# Shaping a minibinder against nucleoid-associated protein GbCGDNIH1_0260

The target is nucleoid-associated protein GbCGDNIH1_0260: MKNLAGLMKQASQMQAKMGEMQAKLETVEAEGSAGAGMVTVTLNGKGDLRRLHIDPKLADPAETEMLEDLIVAAHNDAKKKIETMAAEEMQKVTGGLNLPAGMKLPF

The starting minibinder is: SESEYEKAQKKFLKLIKILFQAILEELKEFEKENPDLVDEGEPIKKAYKKLEEFIENADDEDVEAFSEILAELEELLELLEEAEEEEEQ

This is the structural model for those sequences.
Amino acid sequence: MKNLAGLMKQASQMQAKMGEMQAKLETVEAEGSAGAGMVTVTLNGKGDLRRLHIDPKLADPAETEMLEDLIVAAHNDAKKKIETMAAEEMQKVTGGLNLPAGMKLPF
Amino acid sequence: SESEYEKAQKKFLKLIKILFQAILEELKEFEKENPDLVDEGEPIKKAYKKLEEFIENADDEDVEAFSEILAELEELLELLEEAEEEEEQ
């Protein structure tokens, strides 16, 4: 019973840390860019689009396809950065975990 | 190709799997030592099934499943603690 309660406490701590990580991802942001900065996209940690900036030089009806391509590229750039930030936050969730005596990490 | 977040999440789920395996073993040992306390029934068998399913399907990367199992284990722990207190007088 004592060992079971200790294991349950560790599981609860992991759950709490995961909740904190998820809440932080709502607020962290990353900016992606394309076209030498003429298009920028800002995403939060959950992938929500927060801001889009387009250089006025691209506001040309004859250049719509180029604008679309740059928006996609900027979004993909922002997405890469957000995934890296989210991975770093996930590693903090697993940092400092103590396994019960006699148990080993899978490595 | 896997993203860095997916790799980190898999490590997290492996740690949860190890922890749930340890919990499963403690439940089995408790049941073995306290055959009269356990109704043999639904609460502890339900916990075994959910733990075993999570352990087998850890690649699912489903944090909600972890939370649900934890809530059920907390309910089970309360029941076992109440039963154990009655035995101790």

All structures and effects described here come from computation, and none is measured in an experiment.

## Along the target's N-terminal helix

What does L27V/F30M/F66Y do to the starting binder? It is computed to be unfavorable. V27 still meets target L4, and M30 touches both M1 and L4. However, F66 rests against target A11, M14 and Q15, whereas Y66 only grazes Q15. The added hydroxyl may suit this largely nonpolar patch poorly, though the edits are not tested separately.

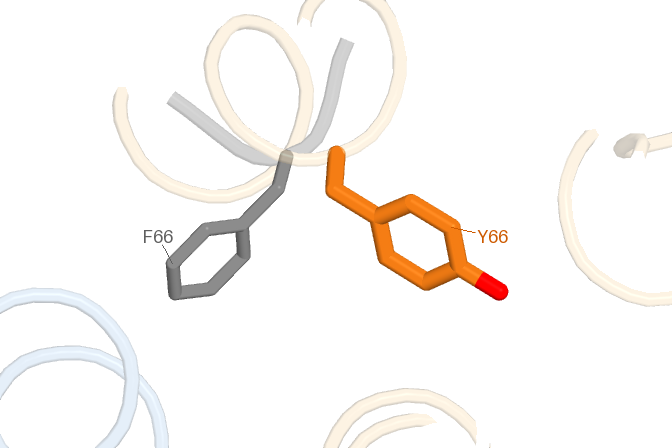
F66Y, with the old binder laid onto the new pose, the old side chain gray and the new one orange; target residues, blue in these close-ups, are too distant to be drawn here. In every panel, a dashed line is a polar contact in that particular model; a bond that most other predictions lack is treated as absent in the text.

How does the start respond to S3H/L19Y/L70W? The set is computed to be strongly unfavorable, and the complex cannot be modelled reliably. S3 hardly reaches the target, but L19 lies against target L7, Q10 and A11, and L70 against M8, A11 and Q15. Large rings on both sides of A11 could crowd the helix.

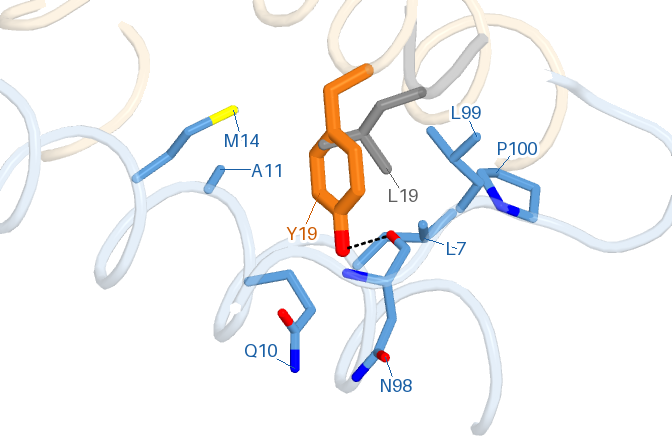
L19Y among target L7, Q10, A11, M14 and L99.

What about tyrosines, in F30Y/L73Y? This pair is computed to be unfavorable. Y30 keeps the contact with target M1. Y73 leaves target M8 to touch Q15 and hydrogen-bond to the backbone of A11, while binder F12, L27 and V63 each lose a partner. The new bond apparently does not repay the lost nonpolar contact.

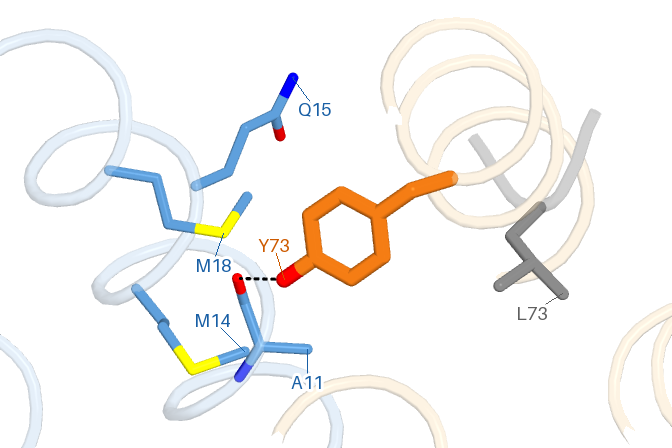
L73Y near target A11, M14, Q15 and M18, with the old binder laid onto the new pose.

## Helix 1 and the two ends of the target

How does L15F/I23M/L27E fare? It is computed to be highly unfavorable, with no dependable placement of the binder, so the start remains the running best. The original L15 meets target T94, L97 and L105, while I23 and L27 share target L4. Putting a charge beside that leucine is one plausible cost.

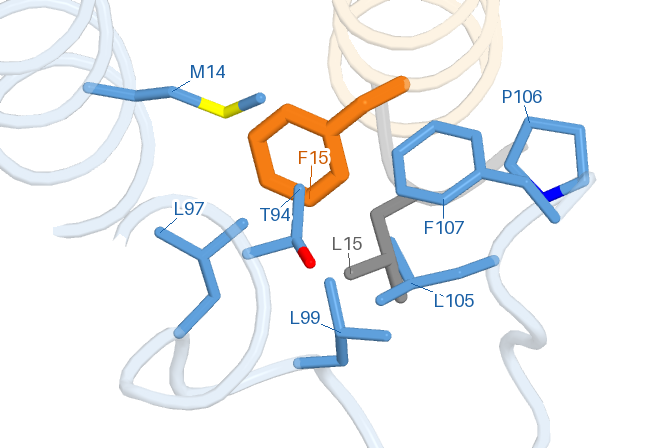
L15F beside target M14, T94, L97, L99 and L105.

And L15K/L77F? This design is computed to be favorable and becomes the running best. K15 gives up target L105 but keeps T94 and L97, probably through the hydrocarbon part of its side chain. F77 retains target L4, A5 and M8 and, with its broader ring, adds M1. Elsewhere, binder E4 gains a hydrogen bond to target T84 and binder A8 reaches A87, while contacts with the tail at M103 and P106 lapse.

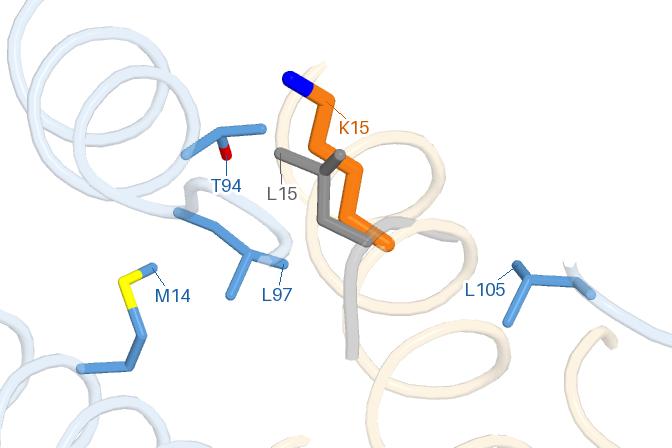
L15K with target M14, T94, L97 and L105.

What happens when Y5W/I16F is added? The computed effect is sharply unfavorable. Y5 lies against target A86 and M90; W5 keeps M90 but trades A86 for M21 and L25. F16 reaches target M14, where I16 has little contact in the running best. Binder E4 loses T84, which suggests that the larger rings displace this end of helix 1.

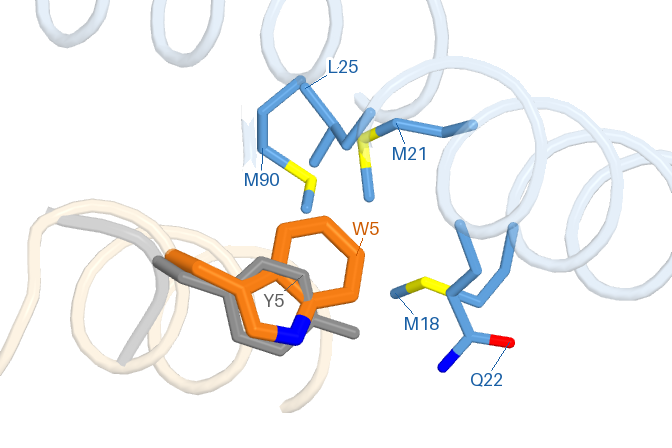
Y5W near target M18, M21, L25 and M90, with the old binder laid onto the new pose.

Does E74L/F77L matter? It is computed to be about neutral and is not kept. L74 still touches target M8 but cannot make the glutamate's hydrogen bond to S12. L77 holds target L4 and M8, releasing M1 and A5. Either these losses matter little or other changes, such as binder I23 reaching M8, offset them.

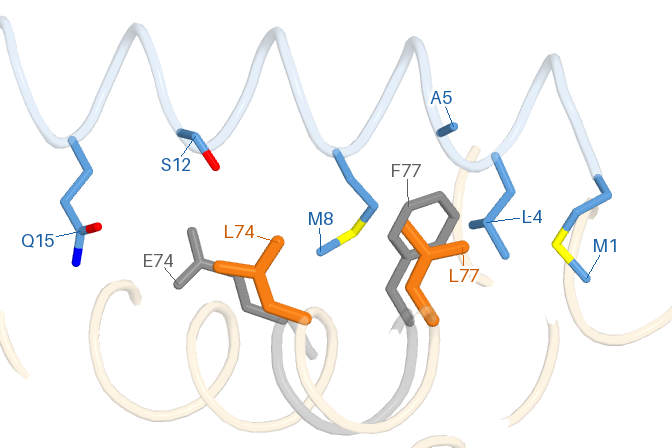
F77L and E74L along target M1, L4, A5, M8 and S12.

Where does K11Y/E26W/F77Q lead? To a shifted pose that is computed to be unfavorable. K11 only brushes target T94, whereas Y11 engages it along with L105, P106 and F107. W26 exchanges target N3 for M1, and the polar Q77 lets go of M1 and A5. Binder E4 again loses T84, so the added tail contacts may come at the expense of the helical surface.

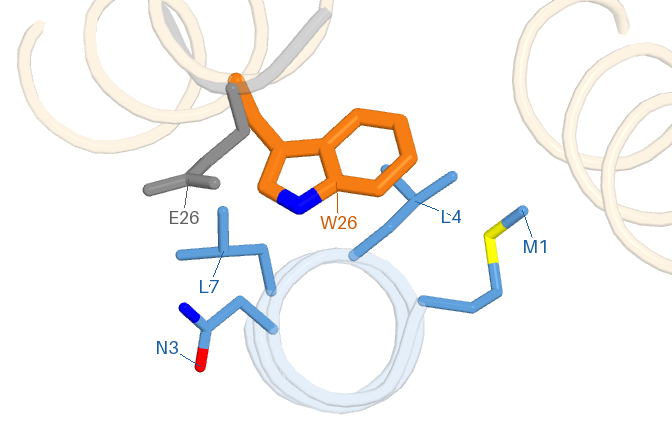
E26W beside target M1, N3, L4 and L7, with the old binder laid onto the new pose.

What follows from shortening side chains with E4N/L19A? The change is computed to be very unfavorable, leaving the binding mode uncertain. Asparagine may be too short for the bond that E4 makes to target T84, and alanine offers little of the surface that L19 presents to target L7 and A11. Either could be responsible.

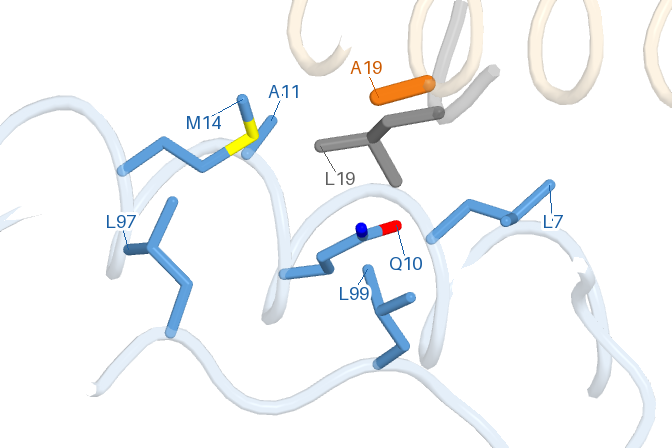
L19A near target L7, Q10, A11 and M14.

## Helix 3 and target residues 8 to 18

How is I23M/L73K/E74M received? It is computed to be severely unfavorable, and no trustworthy complex emerges. In the running best, I23 touches target L7, L73 and E74 both touch M8, and E74 bonds to S12. Since E74L is tolerated in another combination, suspicion falls more on the charge at 73 or the flexible methionine at 23.

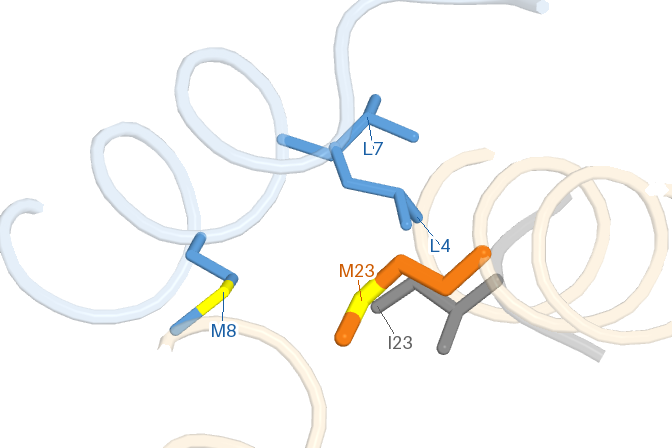
I23M facing target L4, L7 and M8.

What if the rings are moved, with F66L/L70F/L73F? The rearrangement is computed to be unfavorable. L66 loses the phenylalanine's hold on target M14 and Q15. F70 meets only the leucine's partners, target A11 and Q15, while F73 adds A11 to M8. Binder E74 separates from target M8 and S12, perhaps because the added bulk holds the helices apart.

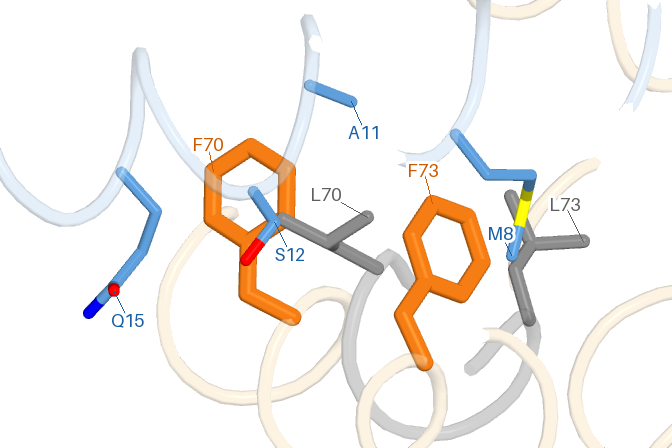
L70F and L73F against target M8, A11, S12 and Q15.

What comes of Q9M/K15H/Q21M? These edits are computed to be unfavorable. M9 touches target M90 just as Q9 does, and position 21 has no lasting contact either way. The clearest local change is at H15, which abandons target T94 and L97 for L105. Binder E4 also loses T84, and Y5 loses M90.

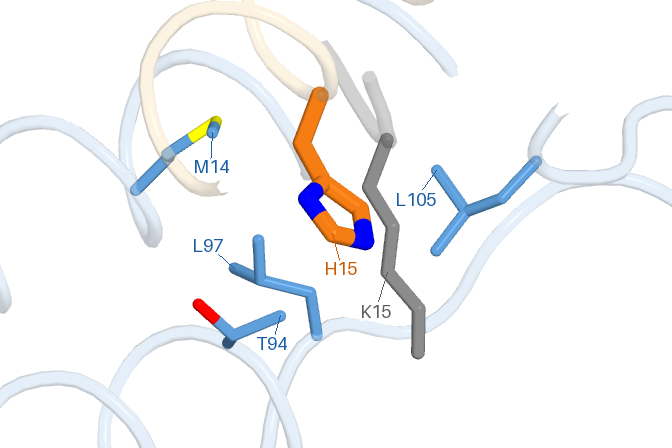
K15H among target M14, T94, L97 and L105.

Now, what of S67L/L70A/E84H? It is computed to be favorable and takes over as the running best. S67 scarcely meets target Q15, whereas L67 lies against Q15 and M18 and makes a backbone hydrogen bond to Q15. A70 keeps Q15 but releases A11, and H84 touches target M1 as the glutamate does. Nonpolar bulk may be better placed at 67 than at 70, although no edit is isolated. The gain comes even though binder E74 loses its bond to target S12.

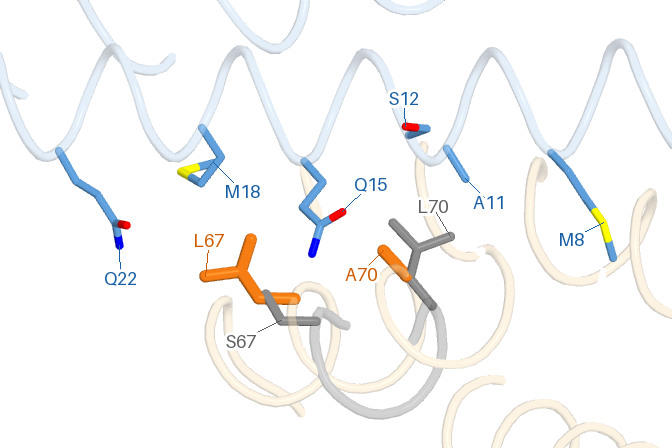
L70A and S67L along target A11, S12, Q15 and M18.

## The length of helix 1 and its neighbors

What does Y5L/A8M/L27M bring? A result computed to be markedly unfavorable. L5 keeps target A86 and M90, and M27 keeps target L4. At binder position 8, methionine retains M90 but swaps A87 for Q91. Binder E4 loses T84 and K15 loses T94, as might happen if the longer side chain lifts helix 1 away.

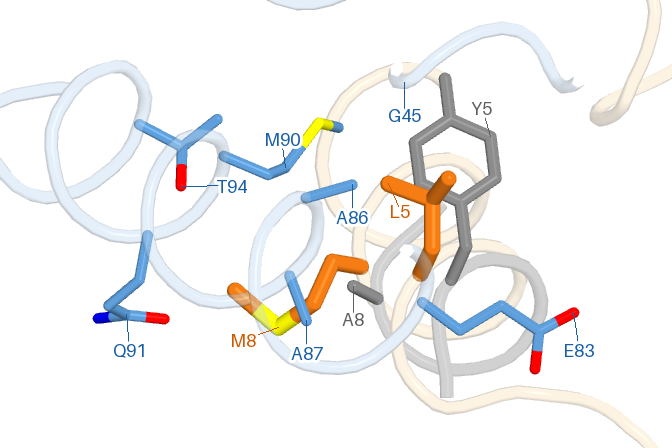
Y5L and A8M beside target A86, A87, M90 and Q91.

How about the modest size changes of A22V/V63A? They are computed to be strongly unfavorable, and the binder's position becomes unreliable. A22 sits against target L7 and M103, where a branched side chain may not fit. V63 touches target M18, which alanine may fail to reach.

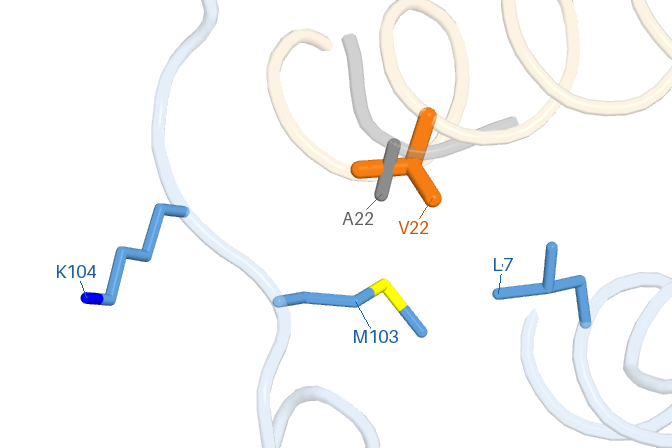
A22V near target L7, M103 and K104.

Does removing charges with E26S/E74Q make a difference? The pair is computed to be essentially neutral and is not carried forward. E26 spans target N3, L4 and L7; S26 touches only L4 but hydrogen-bonds to its backbone, possibly an even trade. Position 74 is marginal before and after.

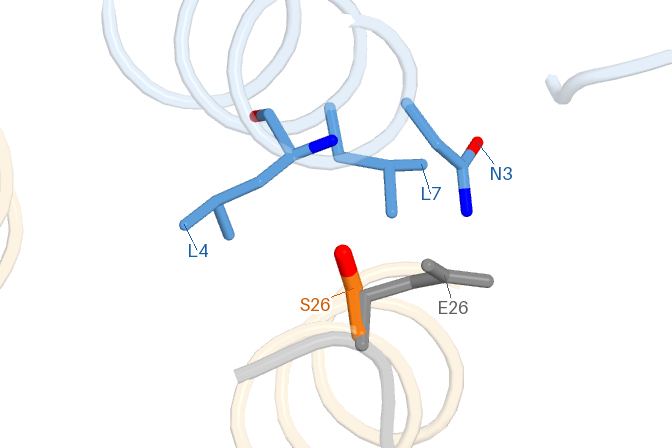
E26S beside target N3, L4 and L7.

What is the effect of F30W/F66L? It is computed to be heavily unfavorable. W30 meets only target M1, like the phenylalanine, and L66 keeps M14 but loses Q15. Binder F12 gains target M14 and L97, and K15 exchanges its packing against T94 for a bond to that residue's backbone. These contacts do not explain so large a drop.

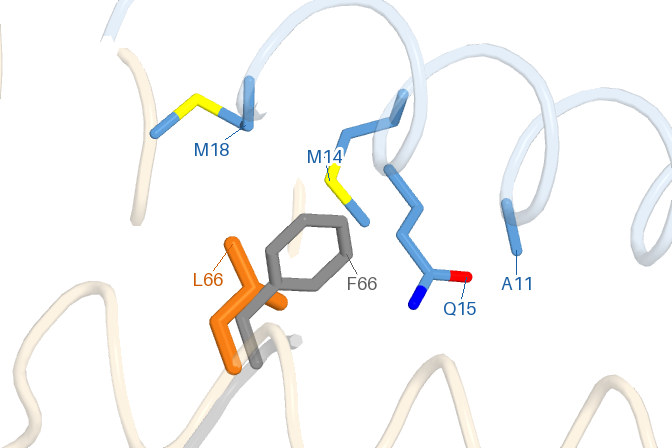
F66L near target A11, M14, Q15 and M18.

And how does K15T/I16M/F30D turn out? This combination is computed to be very unfavorable. T15 keeps target L97 but leaves T94 for L99 and L105, and M16 adds A11 to M14. D30 replaces the ring's contact with target M1 by a backbone hydrogen bond, while binder E4 and A8 lose T84 and A87. Polar residues may be poor substitutes for the ring against that methionine.

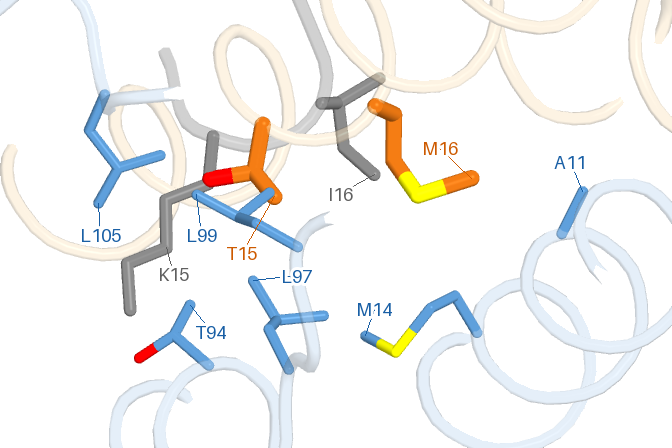
K15T and I16M among target A11, M14, T94, L97, L99 and L105.

## What the target asks of a binder

The best design overall carries L15K/S67L/L70A/L77F/E84H and is computed to be far more favorable than the start, with a confidently modelled interface.

Its sequence is: SESEYEKAQKKFLKKIKILFQAILEELKEFEKENPDLVDEGEPIKKAYKKLEEFIENADDEDVEAFLEIAAELEELFELLEEAHEEEEQ

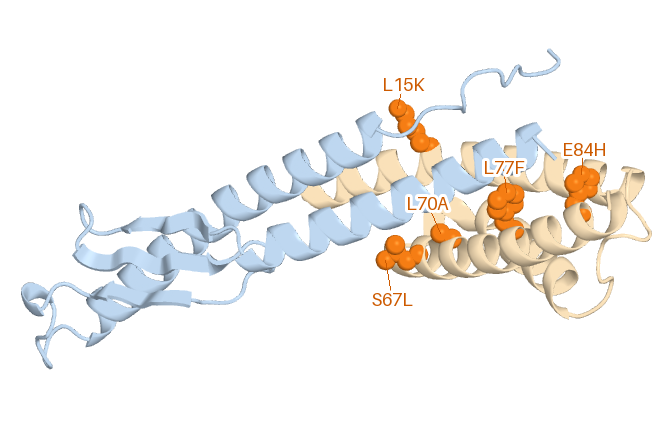
The final complex, with the target pale blue, the binder pale orange and the side chains that differ from the start as orange spheres.

The predictions favor a largely nonpolar face across binder helices 1 and 3. Along the target's N-terminal helix, that means aliphatic residues at binder 19, 23, 27 and 73 for target L4, L7, M8 and A11, and phenylalanine at 30 for M1. F77 also covers M1, although leucine there is tolerated alongside E74L. Farther along, F66 meets target M14 and Q15, V63 and L67 meet M18, and a small A70 accompanies L67.

Against the target's C-terminal helix, the predictions favor E4 bonded to T84, with binder Y5, A8 and the unedited F12 around M90, and K15 alongside T94 and L97. Binder positions 26 and 74 appear more forgiving.

Because edits come in groups, the cautions are inferences. The predictions disfavor designs that enlarge binder A8 or A22, put rings at 19, 70 or 73, replace F30 or F66, or place charges at 27 or 73. Extra contacts with the target's tail do not ensure a better predicted interface, and every design that loses the bond from binder E4 to target T84 is computed to be unfavorable.